# Mutating an antibody against an acyl carrier protein

The target, an acyl carrier protein from Planctomycetia: MSVEERVIEIVSEQMGVSKDQVSRETSFVNDLGADSLDTVELVMEFEEEFDITIPDEEAEKIQSVGQAIDYIEQHGHSAK

The starting antibody Fv: VH: QVQLQESGPGLVKPSETLSLTCTVSGFSLSRAAIHWVRQAPGKGLEWLGVILREGLTFYNTPFTSRLTISVDTSKNQFSLKLSSVTAADTAVYYCARWKFGAATHWGQGTLVTVSS VL: EIVLTQSPDFQSVTPKEKVTITCRASQSVSKSLHWYQQKPDQSPKLLIKHASELASGIPSRFSGSGSGTDFTLTINSLEAEDAATYYCQQSGNNQITFGQGTKLEIK

Predicted starting complex, target first:
């Protein structure tokens, strides 16, 4: 699966929404209603799925699905 | 394989602090959400709180003044402290690993009785 | 707080019957509703995640359905080993809650 497909899967599962409601433009807070627990859990799931560490200052910049994909593609070596 | 094991004193006097540990294996502590859930004898499950990483916790609102959840990564241990306990805090206490909002792995639980 | 109300509180059932347990949320949790089984003196075990997704190792006689506020757990052909207490749990916000439980006994 591509990075995009894997990120959309995680977001869909965490937020309890169907995958067709999730695109690169989707904002975690504004579009999906993510609270502070949701956003931290999303980051932790991205870290585990892609075997990366996302520093807190970088995690704060990740506010949309596309931003998550871009960060992971730039920094990730998928060990899975 | 993922394993969680609770341990604690069994008996705590009223007004004192209940202290429990959850020793874990089979996953990275830096990437795990650990929740604490309790169950009073003959009653249902009650969520207490979660630790997502050192310094990042969420507590069930009624417990925010009495509850502390922490992690010691050097010992593979999570801790729960509940201050000012009463008989109402008598319960089996569980730690559990959480994924996508659901508890996928549970410890076997440890009974804590609050009695003078 | 999102309150989860299960129905019934208790049910005595005959093996091989179909059993239905409901969970009603006081506000929408979308699909973020999960079901657990707890046998006497044991830890809870995850049965269904995200309303309808069977957890690993769970027999296909268990199924879940629902979205929003109304959810159902179904056991299509009850077996003696299914005697237990069942709980729903929501993760739709940062204040996790469980239903009060439904106890199933075998007649």
């Amino acid at each position: 699966m591509s990075v995009e497909e894997r990120v959309i899967e995680i977001v869909s599962e965490q937020m309890g929404v169907s995958k067709d409601q999730v695109s690169r433009e989707t904002s975690f807070v504004n579009d999906l209603g993510a609270d502070s627990l949701d956003t931290v859990e999303l980051v932790m799931e991205f870290e585990e799925e892609f075997d990366i560490t996302i520093p807190d200052e970088e995690a704060e910049k990740i506010q949309s699905v596309g931003q998550a994909i871009d960060y992971i593609e730039q920094h990730g070596h998928s060990a899975k | 394989q993922v394993q969680l094991q609770e341990s604690g004193p069994g008996l705590v006097k009223p007004s004192e602090t209940l202290s429990l540990t959850c020793t874990v294996s089979g996953f990275s502590l830096s990437r795990a959400a650990i929740h604490w859930v309790r169950q009073a004898p003959g009653k249902g499950l009650e969520w207490l709180g979660v630790i997502l990483r050192e310094g990042l916790t969420f507590y069930n609102t009624p417990f925010t003044s009495r509850l502390t959840i922490s992690v010691d990564t050097s010992k593979n241990q999570f801790s729960l402290k509940l201050s000012s306990v009463t008989a109402a805090d008598t319960a089996v206490y569980y730690c559990a690993r959480w994924k996508f909002g659901a508890a996928t792995h549970w410890g076997q639980g440890t009974l804590v009785t609050v009695s003078s | 707080e999102i309150v989860l109300t299960q129905s019934p509180d208790f049910q005595s059932v005959t093996p091989k019957e179909k059993v239905t347990i409901t969970c009603r949320a006081s506000q929408s949790v979308s699909k973020s509703l999960h079901w657990y089984q707890q046998k006497p003196d044991q830890s809870p075990k995850l049965l269904i995640k995200h309303a309808s997704e069977l957890a690993s190792g769970i027999p296909s006689r268990f199924s879940g359905s629902g979205s929003g506020t109304d959810f159902t757990l179904t056991i299509n052909s009850l077996e003696a080993e299914d005697a237990a207490t069942y709980y729903c749990q929501q993760s739709g916000n940062n204040q996790i809650t469980f239903g009060q439980g439904t106890k199933l006994e075998i007649k």

The site is largely helical and rich in acids, including target E13, D35, D38, E41, E45, E47, E48, D51 and D56. Among them, target L37, V40 and M44 form a hydrophobic strip, while Q14, M15 and G16 lead from a helix into a loop.

Antibody residues are labeled heavy or light and numbered sequentially along each chain. All structures and outcomes here come from comparing computed models, and none is measured.

## Heavy K99N

Heavy K99N, in CDR-H3, is predicted to destabilize the complex severely. The lysine forms salt bridges with target E45 and E48, and with asparagine the antibody cannot be placed reliably. The shorter, neutral side chain may fail to reach those acids.

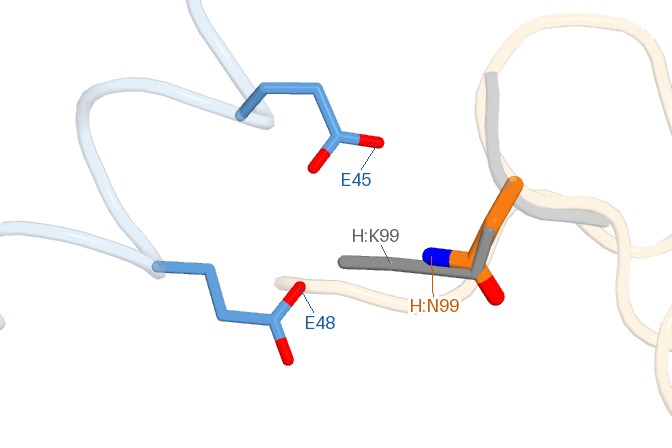
Heavy K99N overlaid on the parent's pose by target E45 and E48, with the old side chain gray, the new one orange and target residues blue. Dashes in these pictures mark polar contacts in a single prediction; only those that persist from model to model count as bonds in the text.

## Heavy L52H

Predicted binding is far weaker with heavy L52H. This CDR-H2 leucine rests on target L37, V40 and M44, and the mutant has no dependable bound position. A polar ring is probably a poor match for that greasy strip.

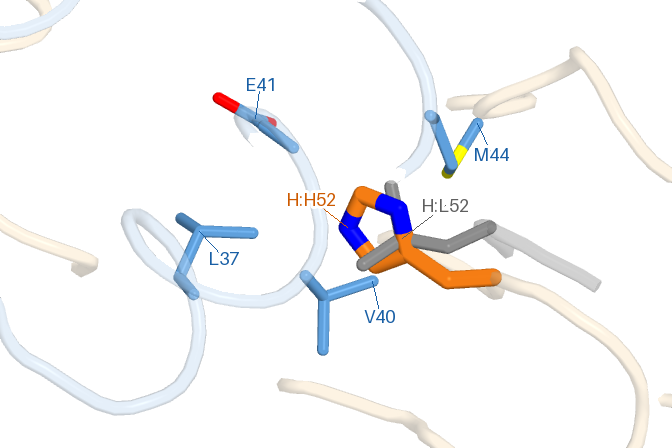
Heavy L52H beside target L37, V40, E41 and M44.

## Light S91Q

Light S91Q is strongly favored by the calculation, and this mutant becomes the parent sequence. The CDR-L3 serine makes no consistent contact, whereas glutamine lies against target L37 and hydrogen-bonds to D38 and E41. Its extra length appears to bring a donor within reach of the acids. Nearby, light N93 gains a hydrogen bond to target D35, and light N94 bonds to the backbone of target S36 and L37.

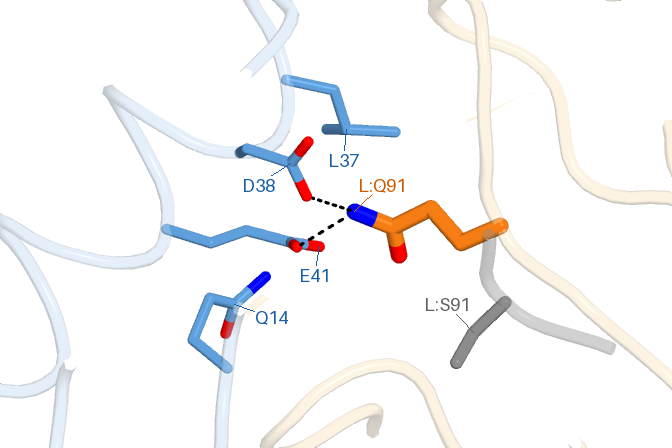
Light S91Q with target Q14, L37, D38 and E41.

## Heavy R53S, L56S and G101Y

Together, heavy R53S, L56S and G101Y greatly reduce predicted binding. In CDR-H2, heavy S53 touches target M44 but lacks arginine's salt bridges to E47 and D56, while heavy S56 lets go of target V40. The tyrosine adds packing and a hydrogen bond to target D38, apparently too little to compensate.

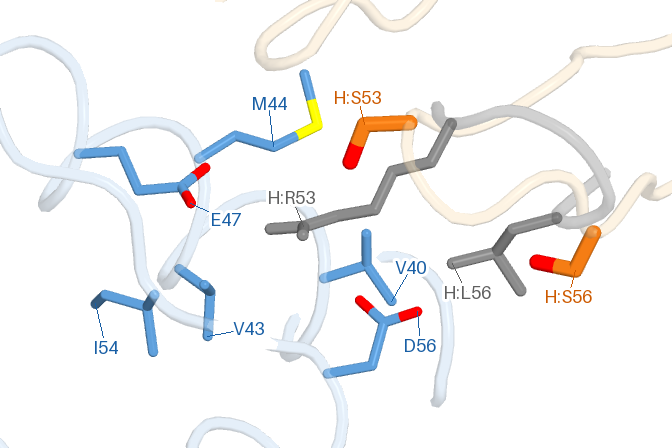
Heavy R53S and L56S near target V40, M44, E47 and D56.

## Light G92S

Predicted binding is essentially unchanged by light G92S, so the parent sequence stays. Glycine and serine both merely graze target D35. Neighboring light Q91 trades its hydrogen bond with target E41 for one with D35, perhaps an even exchange.

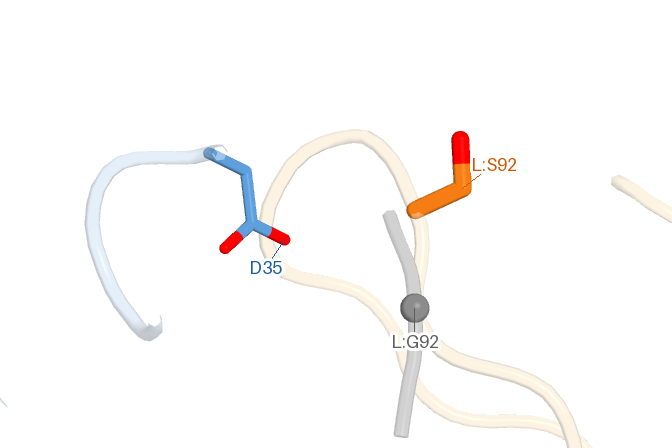
Light G92S next to target D35.

## Heavy F100Y

Heavy F100Y leaves predicted binding about the same and is not kept. Either ring sits against target I10, E13, Q14 and E45, and the added hydroxyl finds no new partner.

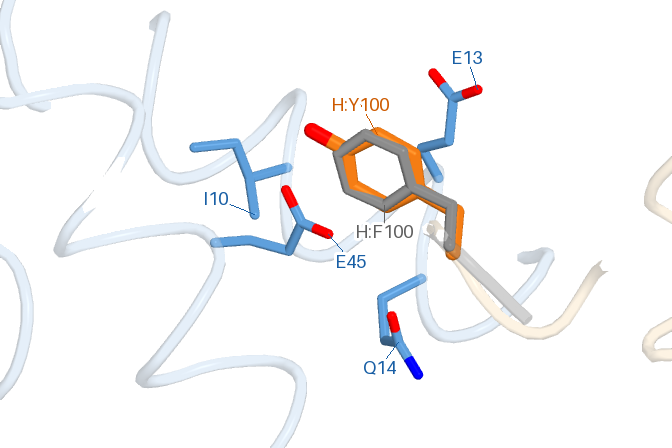
Heavy F100Y among target I10, E13, Q14 and E45.

## Heavy A32Q and light N94H

The pairing of heavy A32Q with light N94H is disfavored by the calculation. The CDR-H1 glutamine only brushes target M44 and E48. The histidine adds a hydrogen bond to target D35 but gives up asparagine's bonds to the S36 and L37 backbone. Light Q91 and N93 also lose contacts, suggesting a disturbed CDR-L3, though neither mutation is tested alone.

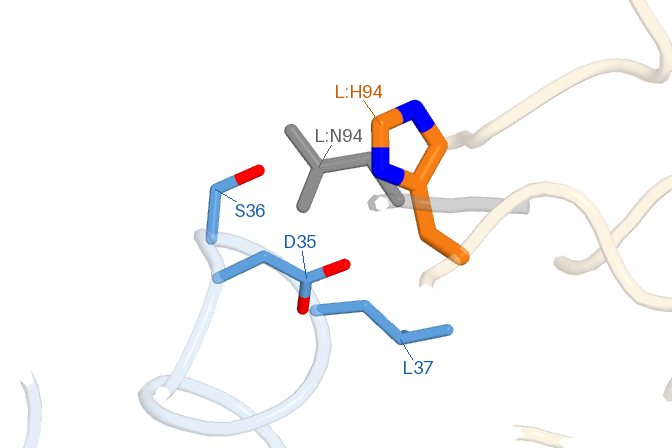
Light N94H beside target D35, S36 and L37.

## Heavy R53K with light S30G and Q91S

Combining heavy R53K with light S30G and Q91S is predicted to diminish binding sharply. Lysine keeps the salt bridge to target E47 but loses D56 and the I54 backbone, which arginine's broader tip engages. Light position 30 has little contact either way. Serine at light 91 undoes the earlier CDR-L3 gains, so the drop cannot be assigned to lysine alone.

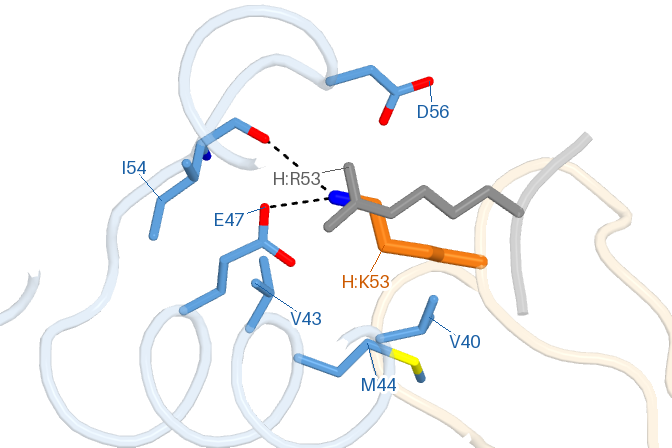
Heavy R53K with target M44, E47, I54 and D56.

## Heavy L52S with light K31E and N94S

Predicted binding is much weaker for heavy L52S with light K31E and N94S. The small heavy S52 largely abandons the hydrophobic strip, and light S94 drops the bonds to the target S36 and L37 backbone. Light E31 gains a main-chain hydrogen bond with target G16, but the losses seem to outweigh such gains.

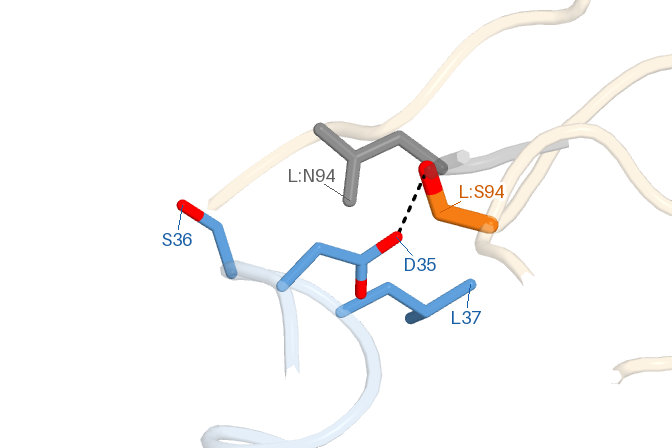
Light N94S near target D35, S36 and L37.

## Heavy K99R and light S32N

Heavy K99R plus light S32N is predicted to boost binding, and both enter the parent sequence. Arginine leans on target E45 and keeps that salt bridge, although the one to E48 goes. In CDR-L1, asparagine turns a glancing contact into hydrogen bonds with the backbone of target M15 and G16, a natural job for an amide. Heavy R53 also settles onto the hydrophobic strip. Either mutation could be responsible.

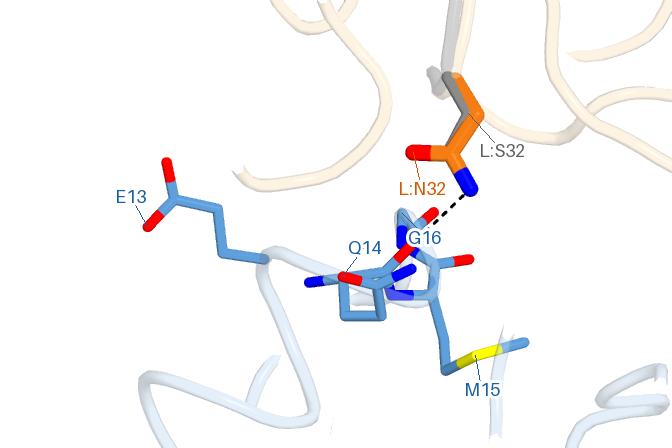
Light S32N alongside target E13, Q14, M15 and G16.

## Heavy R99W and G101K with light S30N

With heavy R99W, heavy G101K and light S30N, predicted binding is improved, and all are carried forward. Tryptophan replaces a salt bridge with packing across target E45 and E48, suggesting that bulk can serve here in place of charge. Where glycine offered almost nothing, heavy K101 pairs with target D38 and hydrogen-bonds to the Q14 backbone. Light N30 takes over the bond to the target M15 backbone from light N32. The credit belongs to the set.

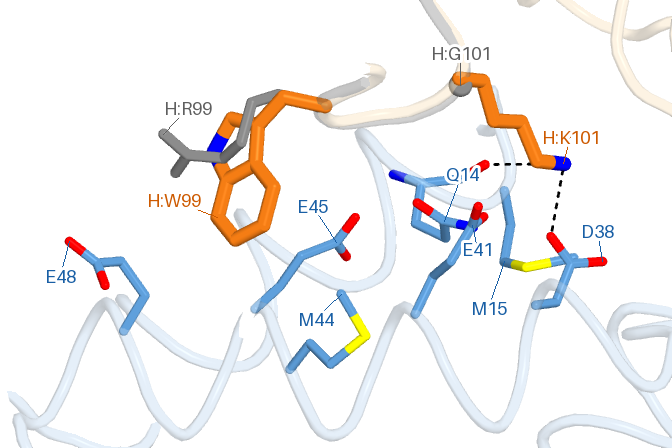
Heavy R99W and G101K with target Q14, D38, E45 and E48.

## Heavy R31Q, A33Y and R53P

The mutant carrying heavy R31Q, A33Y and R53P has weaker predicted binding. Removing the arginines costs salt bridges to target E47, E48, D51 and D56, along with hydrogen bonds to the target backbone. The tyrosine meets target E41 and M44 and bonds to E45, which may soften the loss.

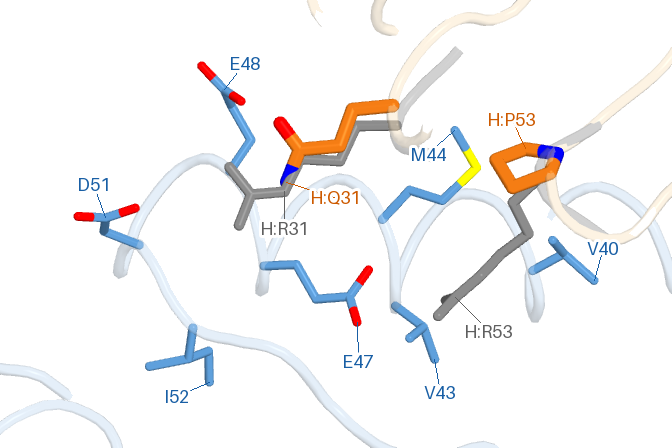
Heavy R31Q and R53P by target M44, E47, E48 and D51.

## Light Q91S

On its own, light Q91S is predicted to destabilize the complex greatly. Serine loses the packing with target L37 and the hydrogen bond to E41, and CDR-L1 contacts rearrange. This isolates the glutamine's contribution, which the later mutations have not made redundant.

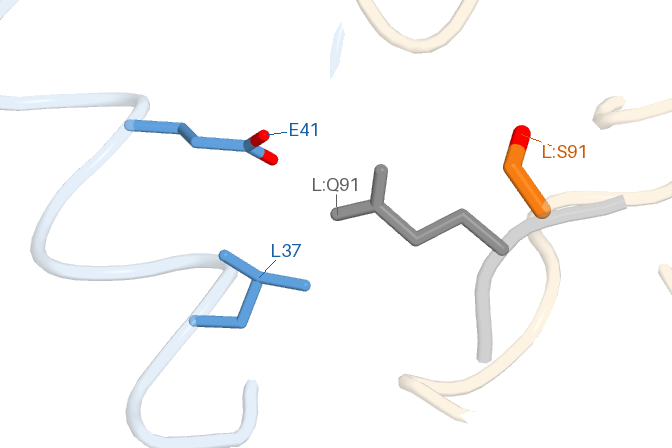
Light Q91S beside target L37 and E41.

## Heavy R31M and R53L with light Q95Y

The calculation strongly disfavors heavy R31M and R53L with light Q95Y, and no trustworthy arrangement of the complex emerges. Methionine and leucine cannot reproduce the arginines' salt bridges, a plausible cause. Light Q95 only skims target L37, but a bulky tyrosine there could also interfere.

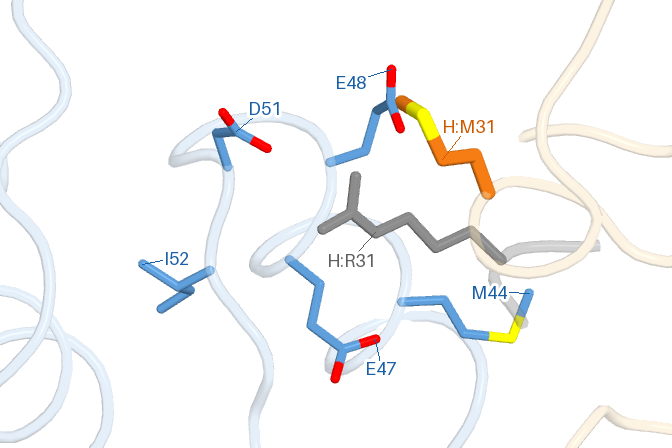
Heavy R31M overlaid on the parent's pose near target E47, E48, D51 and I52.

## Heavy E54G

Heavy E54G makes no appreciable difference to predicted binding and is set aside. Glycine removes a negative charge close to target D56 and forms no lasting contact itself. The apparent repulsion may cost little.

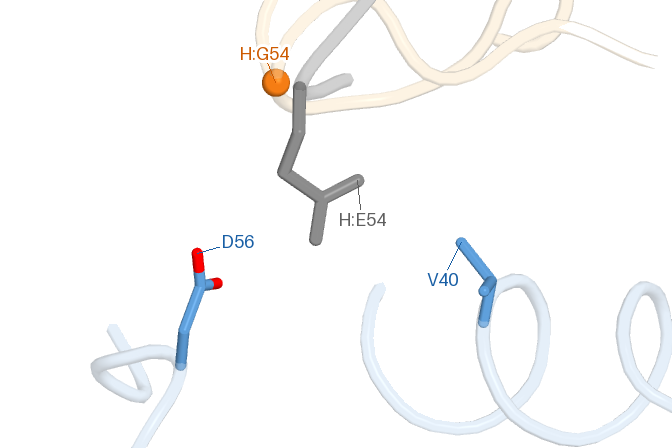
Heavy E54G with target V40 and D56.

## Heavy E54N and F100L with light A55V

Predicted binding holds roughly level with heavy E54N, heavy F100L and light A55V, so none is adopted. Asparagine hydrogen-bonds to target D56, leucine retains the ring's packing partners and adds a main-chain bond to target E45, and light position 55 stays off the interface. Heavy R31 loses its salt bridge to target E48, possibly offsetting the gains.

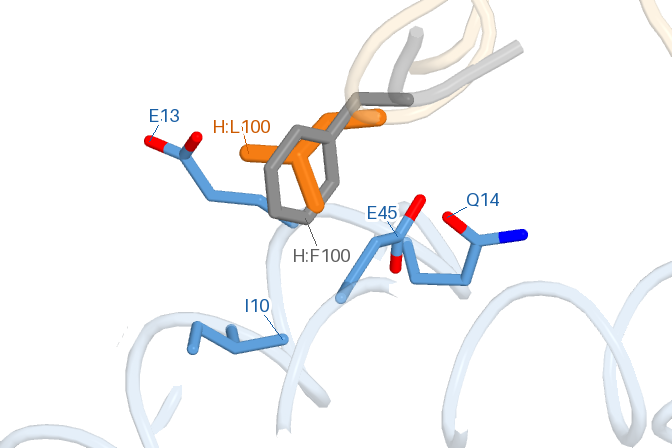
Heavy F100L in the combined mutant, with target I10, E13, Q14 and E45.

## Heavy F100L

Alone, heavy F100L also leaves predicted binding about unchanged, and the parent sequence stands. Leucine still covers target I10, E13 and E45, losing Q14 but bonding to E45 through its backbone. An aromatic ring seems unnecessary here.

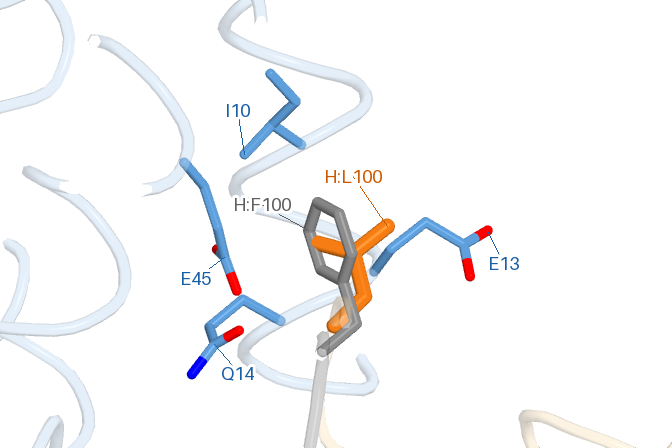
Heavy F100L among target I10, E13, Q14 and E45.

## The resulting design

The best design carries heavy K99W and G101K with light S30N, S32N and S91Q. Its predicted binding is far stronger than the starting antibody's, and its interface is modeled with confidence.

Its sequence: VH: QVQLQESGPGLVKPSETLSLTCTVSGFSLSRAAIHWVRQAPGKGLEWLGVILREGLTFYNTPFTSRLTISVDTSKNQFSLKLSSVTAADTAVYYCARWWFKAATHWGQGTLVTVSS VL: EIVLTQSPDFQSVTPKEKVTITCRASQSVNKNLHWYQQKPDQSPKLLIKHASELASGIPSRFSGSGSGTDFTLTINSLEAEDAATYYCQQQGNNQITFGQGTKLEIK

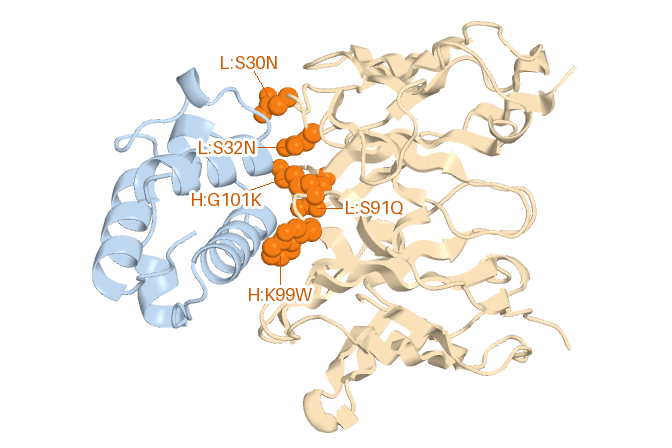
The final complex, with the target pale blue, the antibody pale orange and side chains that differ from the start as orange spheres.

## What this target wants

The predictions favor a hydrophobic contact surrounded by positive charges and hydrogen-bond donors. Single mutations give the clearest support to leucine at heavy 52, against target L37, V40 and M44, and glutamine at light 91, reaching target L37 and E41. Heavy 99 appears to need a long or large side chain near target E45: lysine serves, as do arginine and tryptophan in combined mutants.

With less certainty, combined mutants favor arginines at heavy 31 and 53 facing the target's acids, lysine at heavy 101 near target D38, and asparagines at light 30, 32 and 94 bonding to target backbone. Heavy 100 accepts phenylalanine, tyrosine or leucine, and the changes tried at heavy 54 and light 92 matter little.

The predictions argue against polar replacements at heavy 52, short side chains at light 91 or heavy 99, and trading away the arginines at heavy 31 and 53.